The target was the TfoX C-terminal domain-containing protein of Enterococcus rivorum.

Target sequence: MKIEDVDGIGKVSSGKLKKVGIHTAEKLDEVGSKAAFLLVFENVDKSACLSFLYSLEAGCRRMRTVQLPLETKKDLQKFYKSLK

Starting antibody Fv, numbered sequentially along each chain: VH: QVQLQQSDAELVKPGASVKISCKASGYTFTDFFMHWAKQKPEQGLEWIGYINPEDGDTKYNEKFKGKATLTADKSSSTAYMQLNSLTSEDSAVYFCKRGAFGHWGQGTTLTVSS VL: DIQMTQSPASLSVSVGETVTITCRASENVGIQFAWYQQKQGKSPQLLVYAADKLADGVPSRFSGSGSGTQYSLKINSLQSEDFGSYYCQHSRNQSLTFGGGTRLEIK

Predicted starting complex, target first:
């Protein structure tokens, strides 16, 4: 499945993922949301935000970001804050 | 086929300056940060700094502030590192690298000899 | 500054053995951590990013592990082409710091 066709992955997010070699949903699943975020954050875009991280996790789960469980969002936020 | 082609080896005298180039191809040059690193023979790697070619923003390792100046030319897809006031301690191989986890250039050997 | 202590500095092992190289960071670096291989006269090559993700094309006998301040690179069933130097790197605080390196010699 092409990364731009994945529910939860917007046009901007799919563009950033392609820059770092993530062209398919299967590759995103293999890499995982946190590692994929890190690839973009450290190589491409120091301004990558928490909402981007949410969209990556939602993409891995084939859902929209508003559907992510609260515990998942809390875990992702903890990870995001740890990158400083 | 991402490629970072660095300029040829340099032999220079103490006190001089040198400008090392890193020409990028196979990707959009302004999309990725460009990092530089120093490696003395049989020694570890030292990070020098990075430049964002999109807007020219830079960050330097404190040890290299005043020694190194990083620039980028969008029109030629080329990053540059200038090293000033050269001493024998600056003799090393210098690498450019695309991003924190990216591809490396082939290295440029700098020899500072009196 | 976050220091990286890499050990051992050098190691002689036989083909087929299992090798573990370690790095300790002076502060928590999370998954902002990578491993590189550098063969003599060549540029470093990425082996592991995000602490435990293998870079594309890297043989599965390599694996990275660790979090926080303790990290390891393991090479199972060492091959003759694995000879060379290995470096850890953290990318914390929008900077890079490399470990001192490990020279792996096959004997």
């Amino acid at each position: 499945m092409k990364i731009e066709d994945v529910d939860g992955i917007g046009k901007v997010s799919s563009g950033k993922l392609k820059k770092v070699g993530i062209h398919t949903a299967e590759k995103l699943d293999e890499v995982g949301s946190k590692a994929a975020f890190l690839l973009v954050f450290e190589n491409v875009d120091k301004s990558a935000c928490l909402s981007f991280l949410y969209s990556l996790e939602a993409g891995c789960r084939r859902m929209r970001t508003v559907q992510l469980p609260l515990e998942t969002k809390k875990d992702l936020q903890k990870f995001y804050k740890s990158l400083k | 086929q991402v490629q970072l082609q660095q300029s040829d080896a340099e032999l220079v005298k103490p006190g001089a300056s040198v400008k090392i180039s890193c020409k990028a191809s196979g990707y959009t040059f302004t999309d990725f940060f460009m990092h530089w690193a120093k490696q003395k023979p049989e020694q570890g790697l030292e990070w020098i700094g990075y430049i964002n070619p999109e807007d020219g923003d830079t960050k330097y390792n404190e040890k290299f502030k005043g020694k190194a100046t990083l620039t980028a030319d969008k029109s030629s897809s080329t990053a540059y590192m200038q090293l000033n006031s050269l001493t024998s301690e600056d003799s090393a191989v210098y690498f450019c690298k695309r991003g924190a986890f990216g591809h490396w250039g082939q290295g440029t050997t700098l020899t500072v000899s009196s | 500054d976050i220091q990286m202590t890499q050990s051992p500095a050098s190691l002689s092992v036989s083909v087929g053995e299992t090798v573990t190289i370690t790095c300790r960071a002076s502060e928590n670096v999370g998954i902002q951590f990578a491993w590189y291989q550098q063969k003599q006269g060549k540029s470093p090559q990425l082996l592991v990013y995000a602490a435990d993700k293998l870079a594309d094309g890297v043989p599965s006998r390599f694996s990275g592990s660790g979090s926080g301040t303790q990290y390891s690179l393991k090479i199972n069933s060492l091959q003759s082409e694995d000879f060379g130097s290995y470096y850890c790197q953290h990318s914390r605080n929008q900077s890079l710091t490399f470990g001192g390196g490990t020279r792996l010699e096959i004997k």

All structures and binding outcomes described here were computed, and none was measured.

## Variant 1: VH 101 and VL 94

The edits VH F101→I and VL Q94→F were predicted to be beneficial, and this variant became the working design. In CDR-H3, isoleucine gave up phenylalanine's contacts with target L38 and E42 but kept the backbone hydrogen bond to target N43. In CDR-L3, phenylalanine retained glutamine's contact with target K46 and also reached target F41, a plausible aromatic partner. Target K46 gained a hydrogen bond from VH Y50 and a salt bridge from VH D57, while VH F33 lost touch with target V44 and D45. Neither edit could be credited alone.

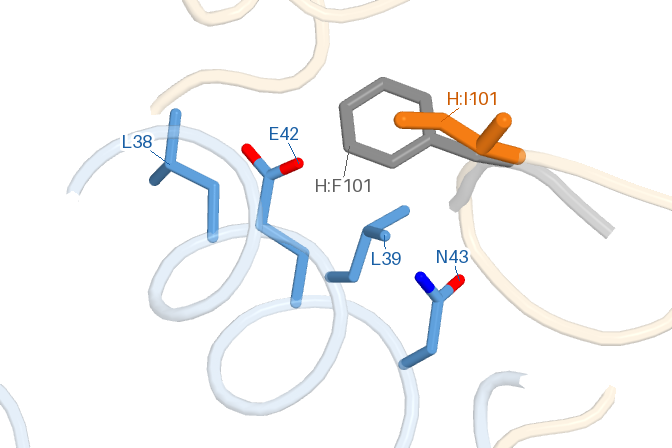
VH F101→I near target L38, L39, E42 and N43, with the old side chain gray, the new one orange and target residues blue. Dashes in these pictures mark polar contacts in a single prediction; the text goes by what most predictions agree on, which may be fewer bonds.

## Variant 2: VH 31 and VL 56

With VH D31→L and VL D56→F, predicted affinity was much lower. Leucine in CDR-H1 still lay against target K19 but could not form aspartate's salt bridge. Phenylalanine in CDR-L2 forfeited the bridge to target K27 and found no lasting partner. Removing both charge pairs probably contributed, and VH F33 also lost its packing against target N43.

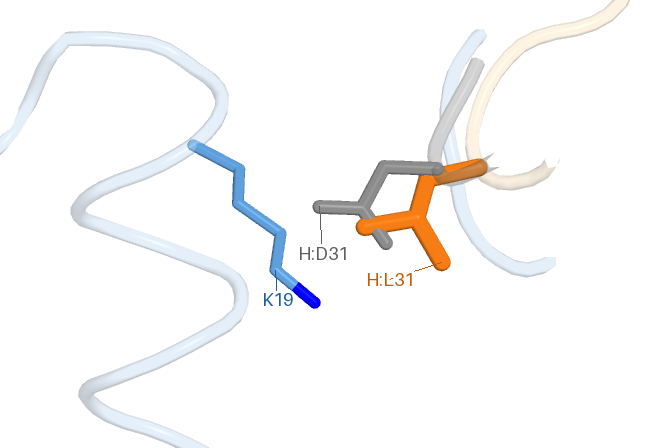
VH D31→L beside target K19.

## Variant 3: VH 31, VH 33 and VL 91

Combining VH D31→E, VH F33→Y and VL S91→Y was predicted to be strongly deleterious. Glutamate preserved the salt bridge to target K19, and VH Y33 added contact with target V44 and a hydrogen bond to the backbone of target K46. VL Y91, however, rested against target E42 without serine's hydrogen bond. That loss was a plausible cause, though it was not isolated.

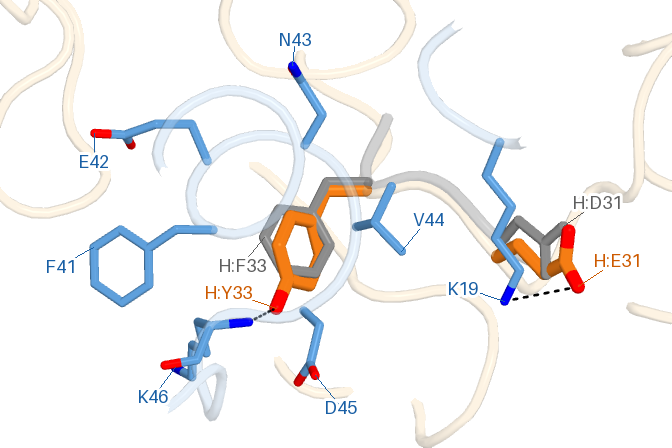
VH F33→Y and VH D31→E with target K19 and the stretch from F41 to K46.

## Variant 4: VH 31, VL 32 and VL 94

The variant carrying VH D31→G, VL Q32→A and VL F94→W was predicted to bind far more weakly. Glycine removed the salt bridge to target K19. In CDR-L1, alanine only grazed target L38 and E42, whereas glutamine had touched both, reached target L83 and hydrogen-bonded to E42. Tryptophan kept phenylalanine's partners, target F41 and K46, so the shortened side chains seemed the likelier explanation.

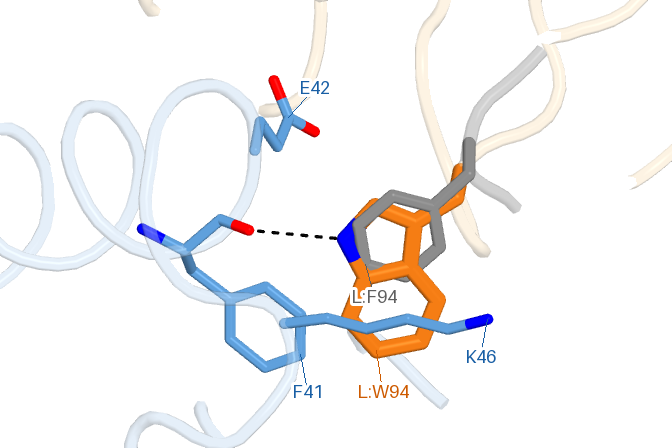
VL F94→W beside target F41, E42 and K46.

## Variant 5: VH 31, VH 32 and VL 91

Predicted affinity was far lower after VH D31→N, VH F32→Y and VL S91→R. Asparagine reduced the salt bridge with target K19 to a hydrogen bond, and tyrosine exchanged contact with target V44 for a hydrogen bond to the K19 backbone. Arginine formed a salt bridge with target E42, but VH F33 lost packing against target E42 and N43, and VH I101 its bond to N43. The bulkier residues may have displaced their neighbors.

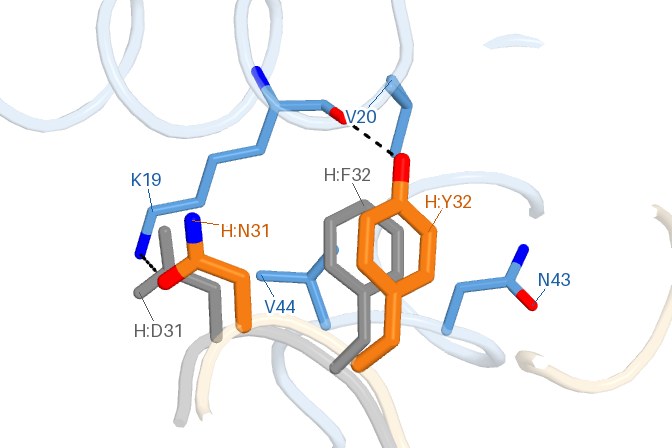
VH F32→Y and VH D31→N near target K19, V20, N43 and V44.

## Variant 6: VH 98

On its own, VH R98→P was predicted to be deleterious. This CDR-H3 arginine had only brushed target N43, and proline made no persistent contact. VH F33 also stopped packing against N43, suggesting an indirect effect of proline's constrained backbone on the surrounding loops.

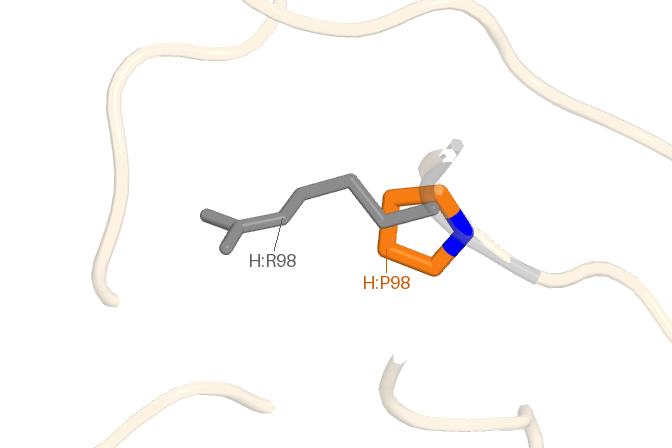
VH R98→P, with no target residue near enough to be drawn.

## Variant 7: VL 32

The single edit VL Q32→H gave much lower predicted affinity. Like glutamine, histidine touched target L38, E42 and L83 and hydrogen-bonded to E42, so the contacts did not explain the result. A rigid ring may have fitted less well than the flexible amide.

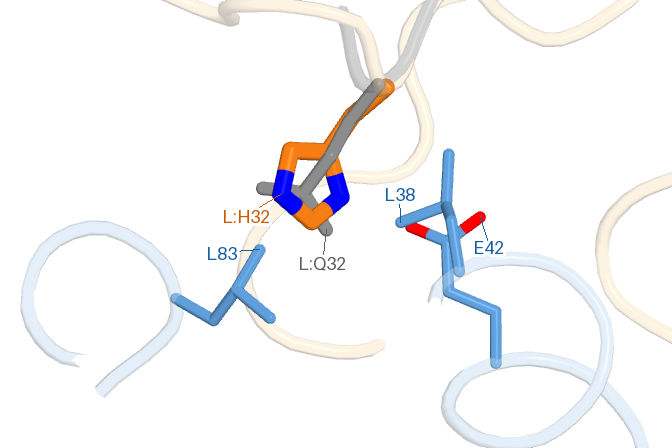
VL Q32→H among target L38, E42 and L83.

## Variant 8: VH 101 and VL 91

Together, VH I101→H and VL S91→G were predicted to weaken binding greatly. Histidine kept the backbone bond to target N43 and added hydrogen bonds to target E42 and N43, while glycine lost serine's bond to E42. Either losing the hydroxyl or burying a polar ring could have outweighed the new bonds.

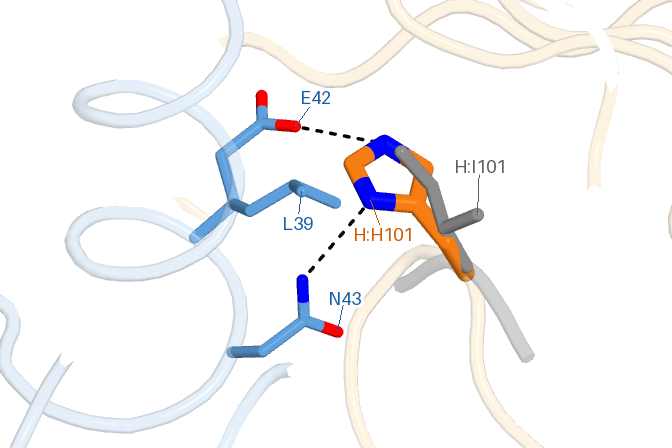
VH I101→H near target L39, E42 and N43.

## Variant 9: VH 57

With VH D57→E, the antibody was predicted to bind more tightly, and the edit entered the working design. Both acids formed a salt bridge from CDR-H2 to target K46. Glutamate's extra methylene may have let it reach this loop lysine with better geometry.

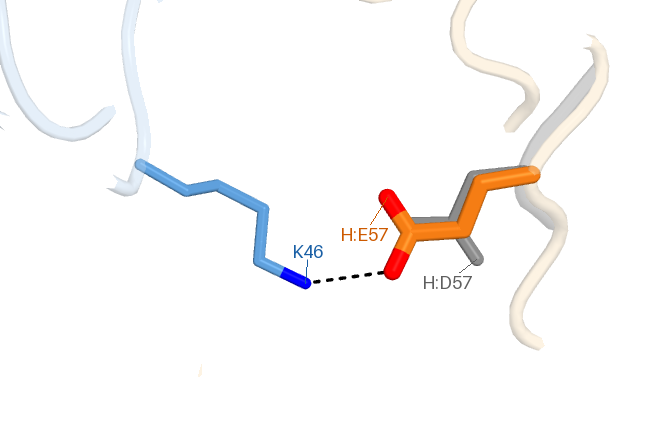
VH D57→E beside target K46.

## Variant 10: VH 50, VH 54 and VL 53

Predicted affinity was higher with VH Y50→M, VH E54→D and VL K53→N, and all three were carried forward. Methionine gave up tyrosine's hydrogen bond to target K46, and neither acid at VH 54 engaged the target consistently. In CDR-L2, asparagine kept lysine's hydrogen bond to the backbone of target V31 but no longer touched target A35. These contacts did not account for the gain, although they suggested that the tyrosine's bond was dispensable.

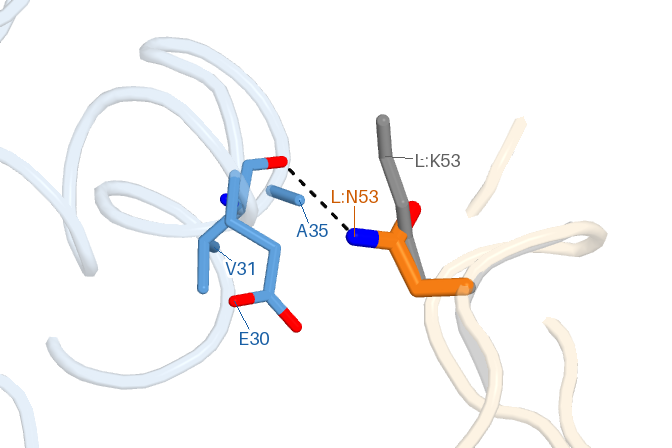
VL K53→N near target E30, V31 and A35.

## Variant 11: VH 33 and VL 56

The pair VH F33→L and VL D56→R was predicted to be deleterious. Leucine retained the backbone-to-backbone hydrogen bond with target N43 but lost the ring's packing across target E42, N43, V44 and K46. Arginine abandoned the salt bridge to target K27 without pairing with nearby target E30. Either loss could have contributed.

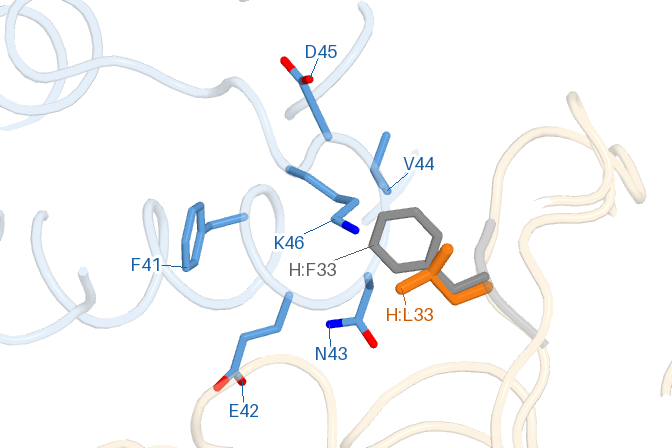
VH F33→L along target F41 to K46.

## Variant 12: VH 31

The variant with VH D31→M alone was predicted to bind more weakly. Methionine still touched target K19 but lacked the salt bridge, and the bridge between VH E57 and target K46 also disappeared. This suggested that nonpolar contact could not replace the charge pair at VH 31.

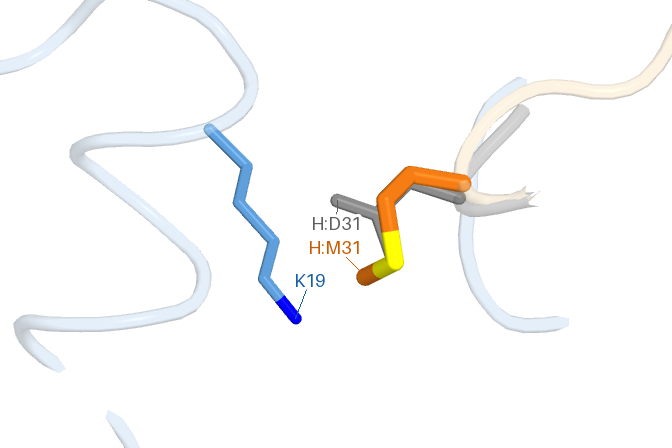
VH D31→M beside target K19.

## Variant 13: VH 101, VL 32 and VL 94

Introducing VH I101→M, VL Q32→Y and VL F94→D was predicted to be severely deleterious. The complex could not be modelled reliably, leaving the new contacts unknown. The original residues had met target L39 and N43 (VH I101), L38, E42 and L83 (VL Q32), and F41 and K46 (VL F94). A ring at VL 32 and a charge beside target F41 were both plausible liabilities.

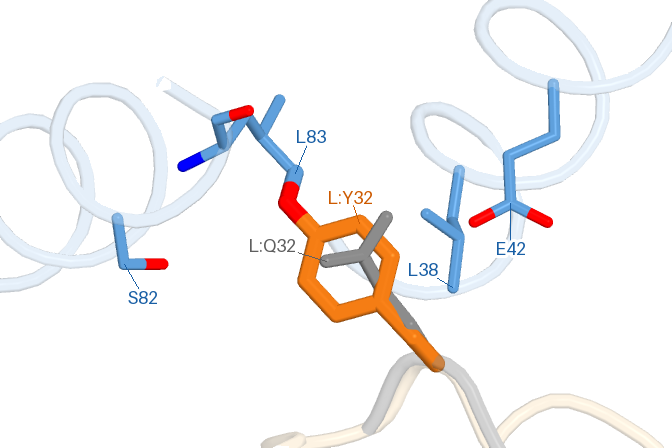
VL Q32→Y with target L38, E42, S82 and L83.

## Variant 14: VH 32

The edit VH F32→L was predicted to be neutral and was not retained. Phenylalanine had touched target K19, V20, N43 and V44, whereas leucine reached only N43, and VH I101 lost its backbone bond to N43. These lost contacts apparently mattered little.

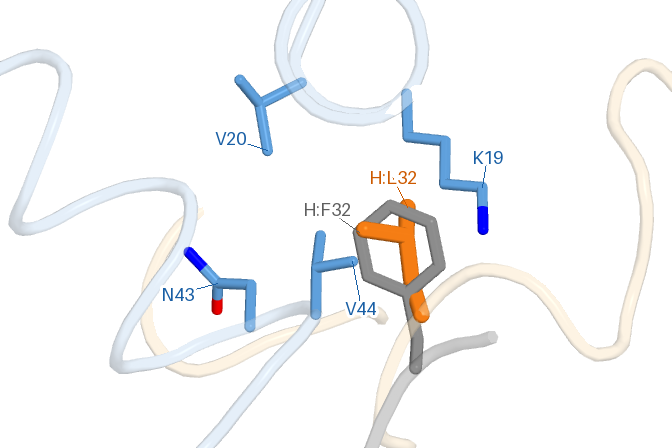
VH F32→L near target K19, V20, N43 and V44.

## Variant 15: VL 56

Predicted affinity was essentially unchanged by VL D56→N, and the working design kept aspartate. Asparagine replaced the salt bridge to target K27 with a hydrogen bond and removed a negative charge close to target E30. Weaker attraction and relieved repulsion may have cancelled.

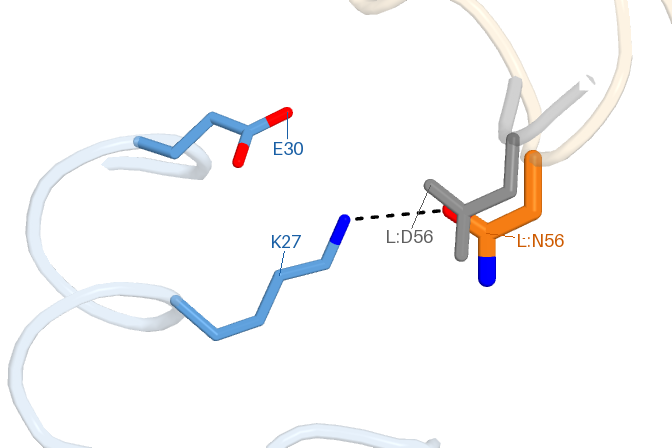
VL D56→N near target K27 and E30.

## Variant 16: VH 100, VL 31 and VL 32

With VH A100→E, VL I31→F and VL Q32→N, binding was predicted to be far weaker, and no dependable binding mode emerged. Alanine had bonded through its backbone to target N43, isoleucine had lain against target K34, L38 and F79, and glutamine had hydrogen-bonded to target E42. An acid near E42, an oversized ring or a shortened amide might each have disrupted the fit.

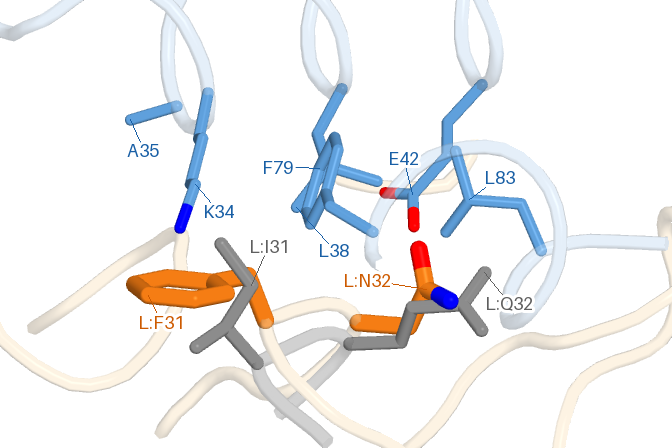
VL I31→F and VL Q32→N with target K34, A35, L38, E42, F79 and L83.

## Final design and target preferences

Variant 10 was the best overall and was predicted to bind far more tightly than the starting antibody, with a confidently modelled interface. It carried VH Y50→M, E54→D, D57→E and F101→I, together with VL K53→N and Q94→F.

Final sequence: VH: QVQLQQSDAELVKPGASVKISCKASGYTFTDFFMHWAKQKPEQGLEWIGMINPDDGETKYNEKFKGKATLTADKSSSTAYMQLNSLTSEDSAVYFCKRGAIGHWGQGTTLTVSS VL: DIQMTQSPASLSVSVGETVTITCRASENVGIQFAWYQQKQGKSPQLLVYAADNLADGVPSRFSGSGSGTQYSLKINSLQSEDFGSYYCQHSRNFSLTFGGGTRLEIK

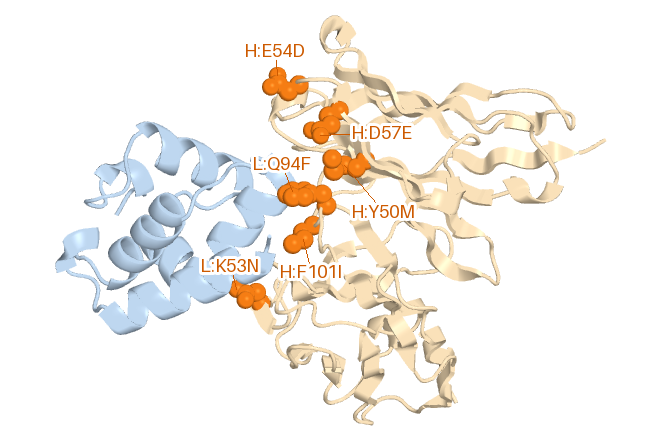
The final complex, with the target pale blue, the binder pale orange and side chains differing from the start shown as orange spheres.

The predictions favored a binder centered on the target helix bearing L38, L39, E42 and N43. Target E42 was best served by neutral hydrogen-bond donors, glutamine at VL 32 and serine at VL 91, while target N43 bonded to the backbone of VH 33, 100 and 101. The favored design placed isoleucines at VL 31 and VH 101 against target L38 and L39, and phenylalanines at VH 33 and VL 94 along target F41 to K46. Target K19 favored aspartate at VH 31, and target K46 glutamate at VH 57. VH 32 tolerated leucine, and VL 56 asparagine.

The predictions argued against methionine at VH 31, proline at VH 98 and histidine at VL 32, each deleterious alone. Other replacements at VH 31, VH 33, VL 32 and VL 91, and bulky residues at VL 56, also appeared best avoided, although that evidence came only from combined edits.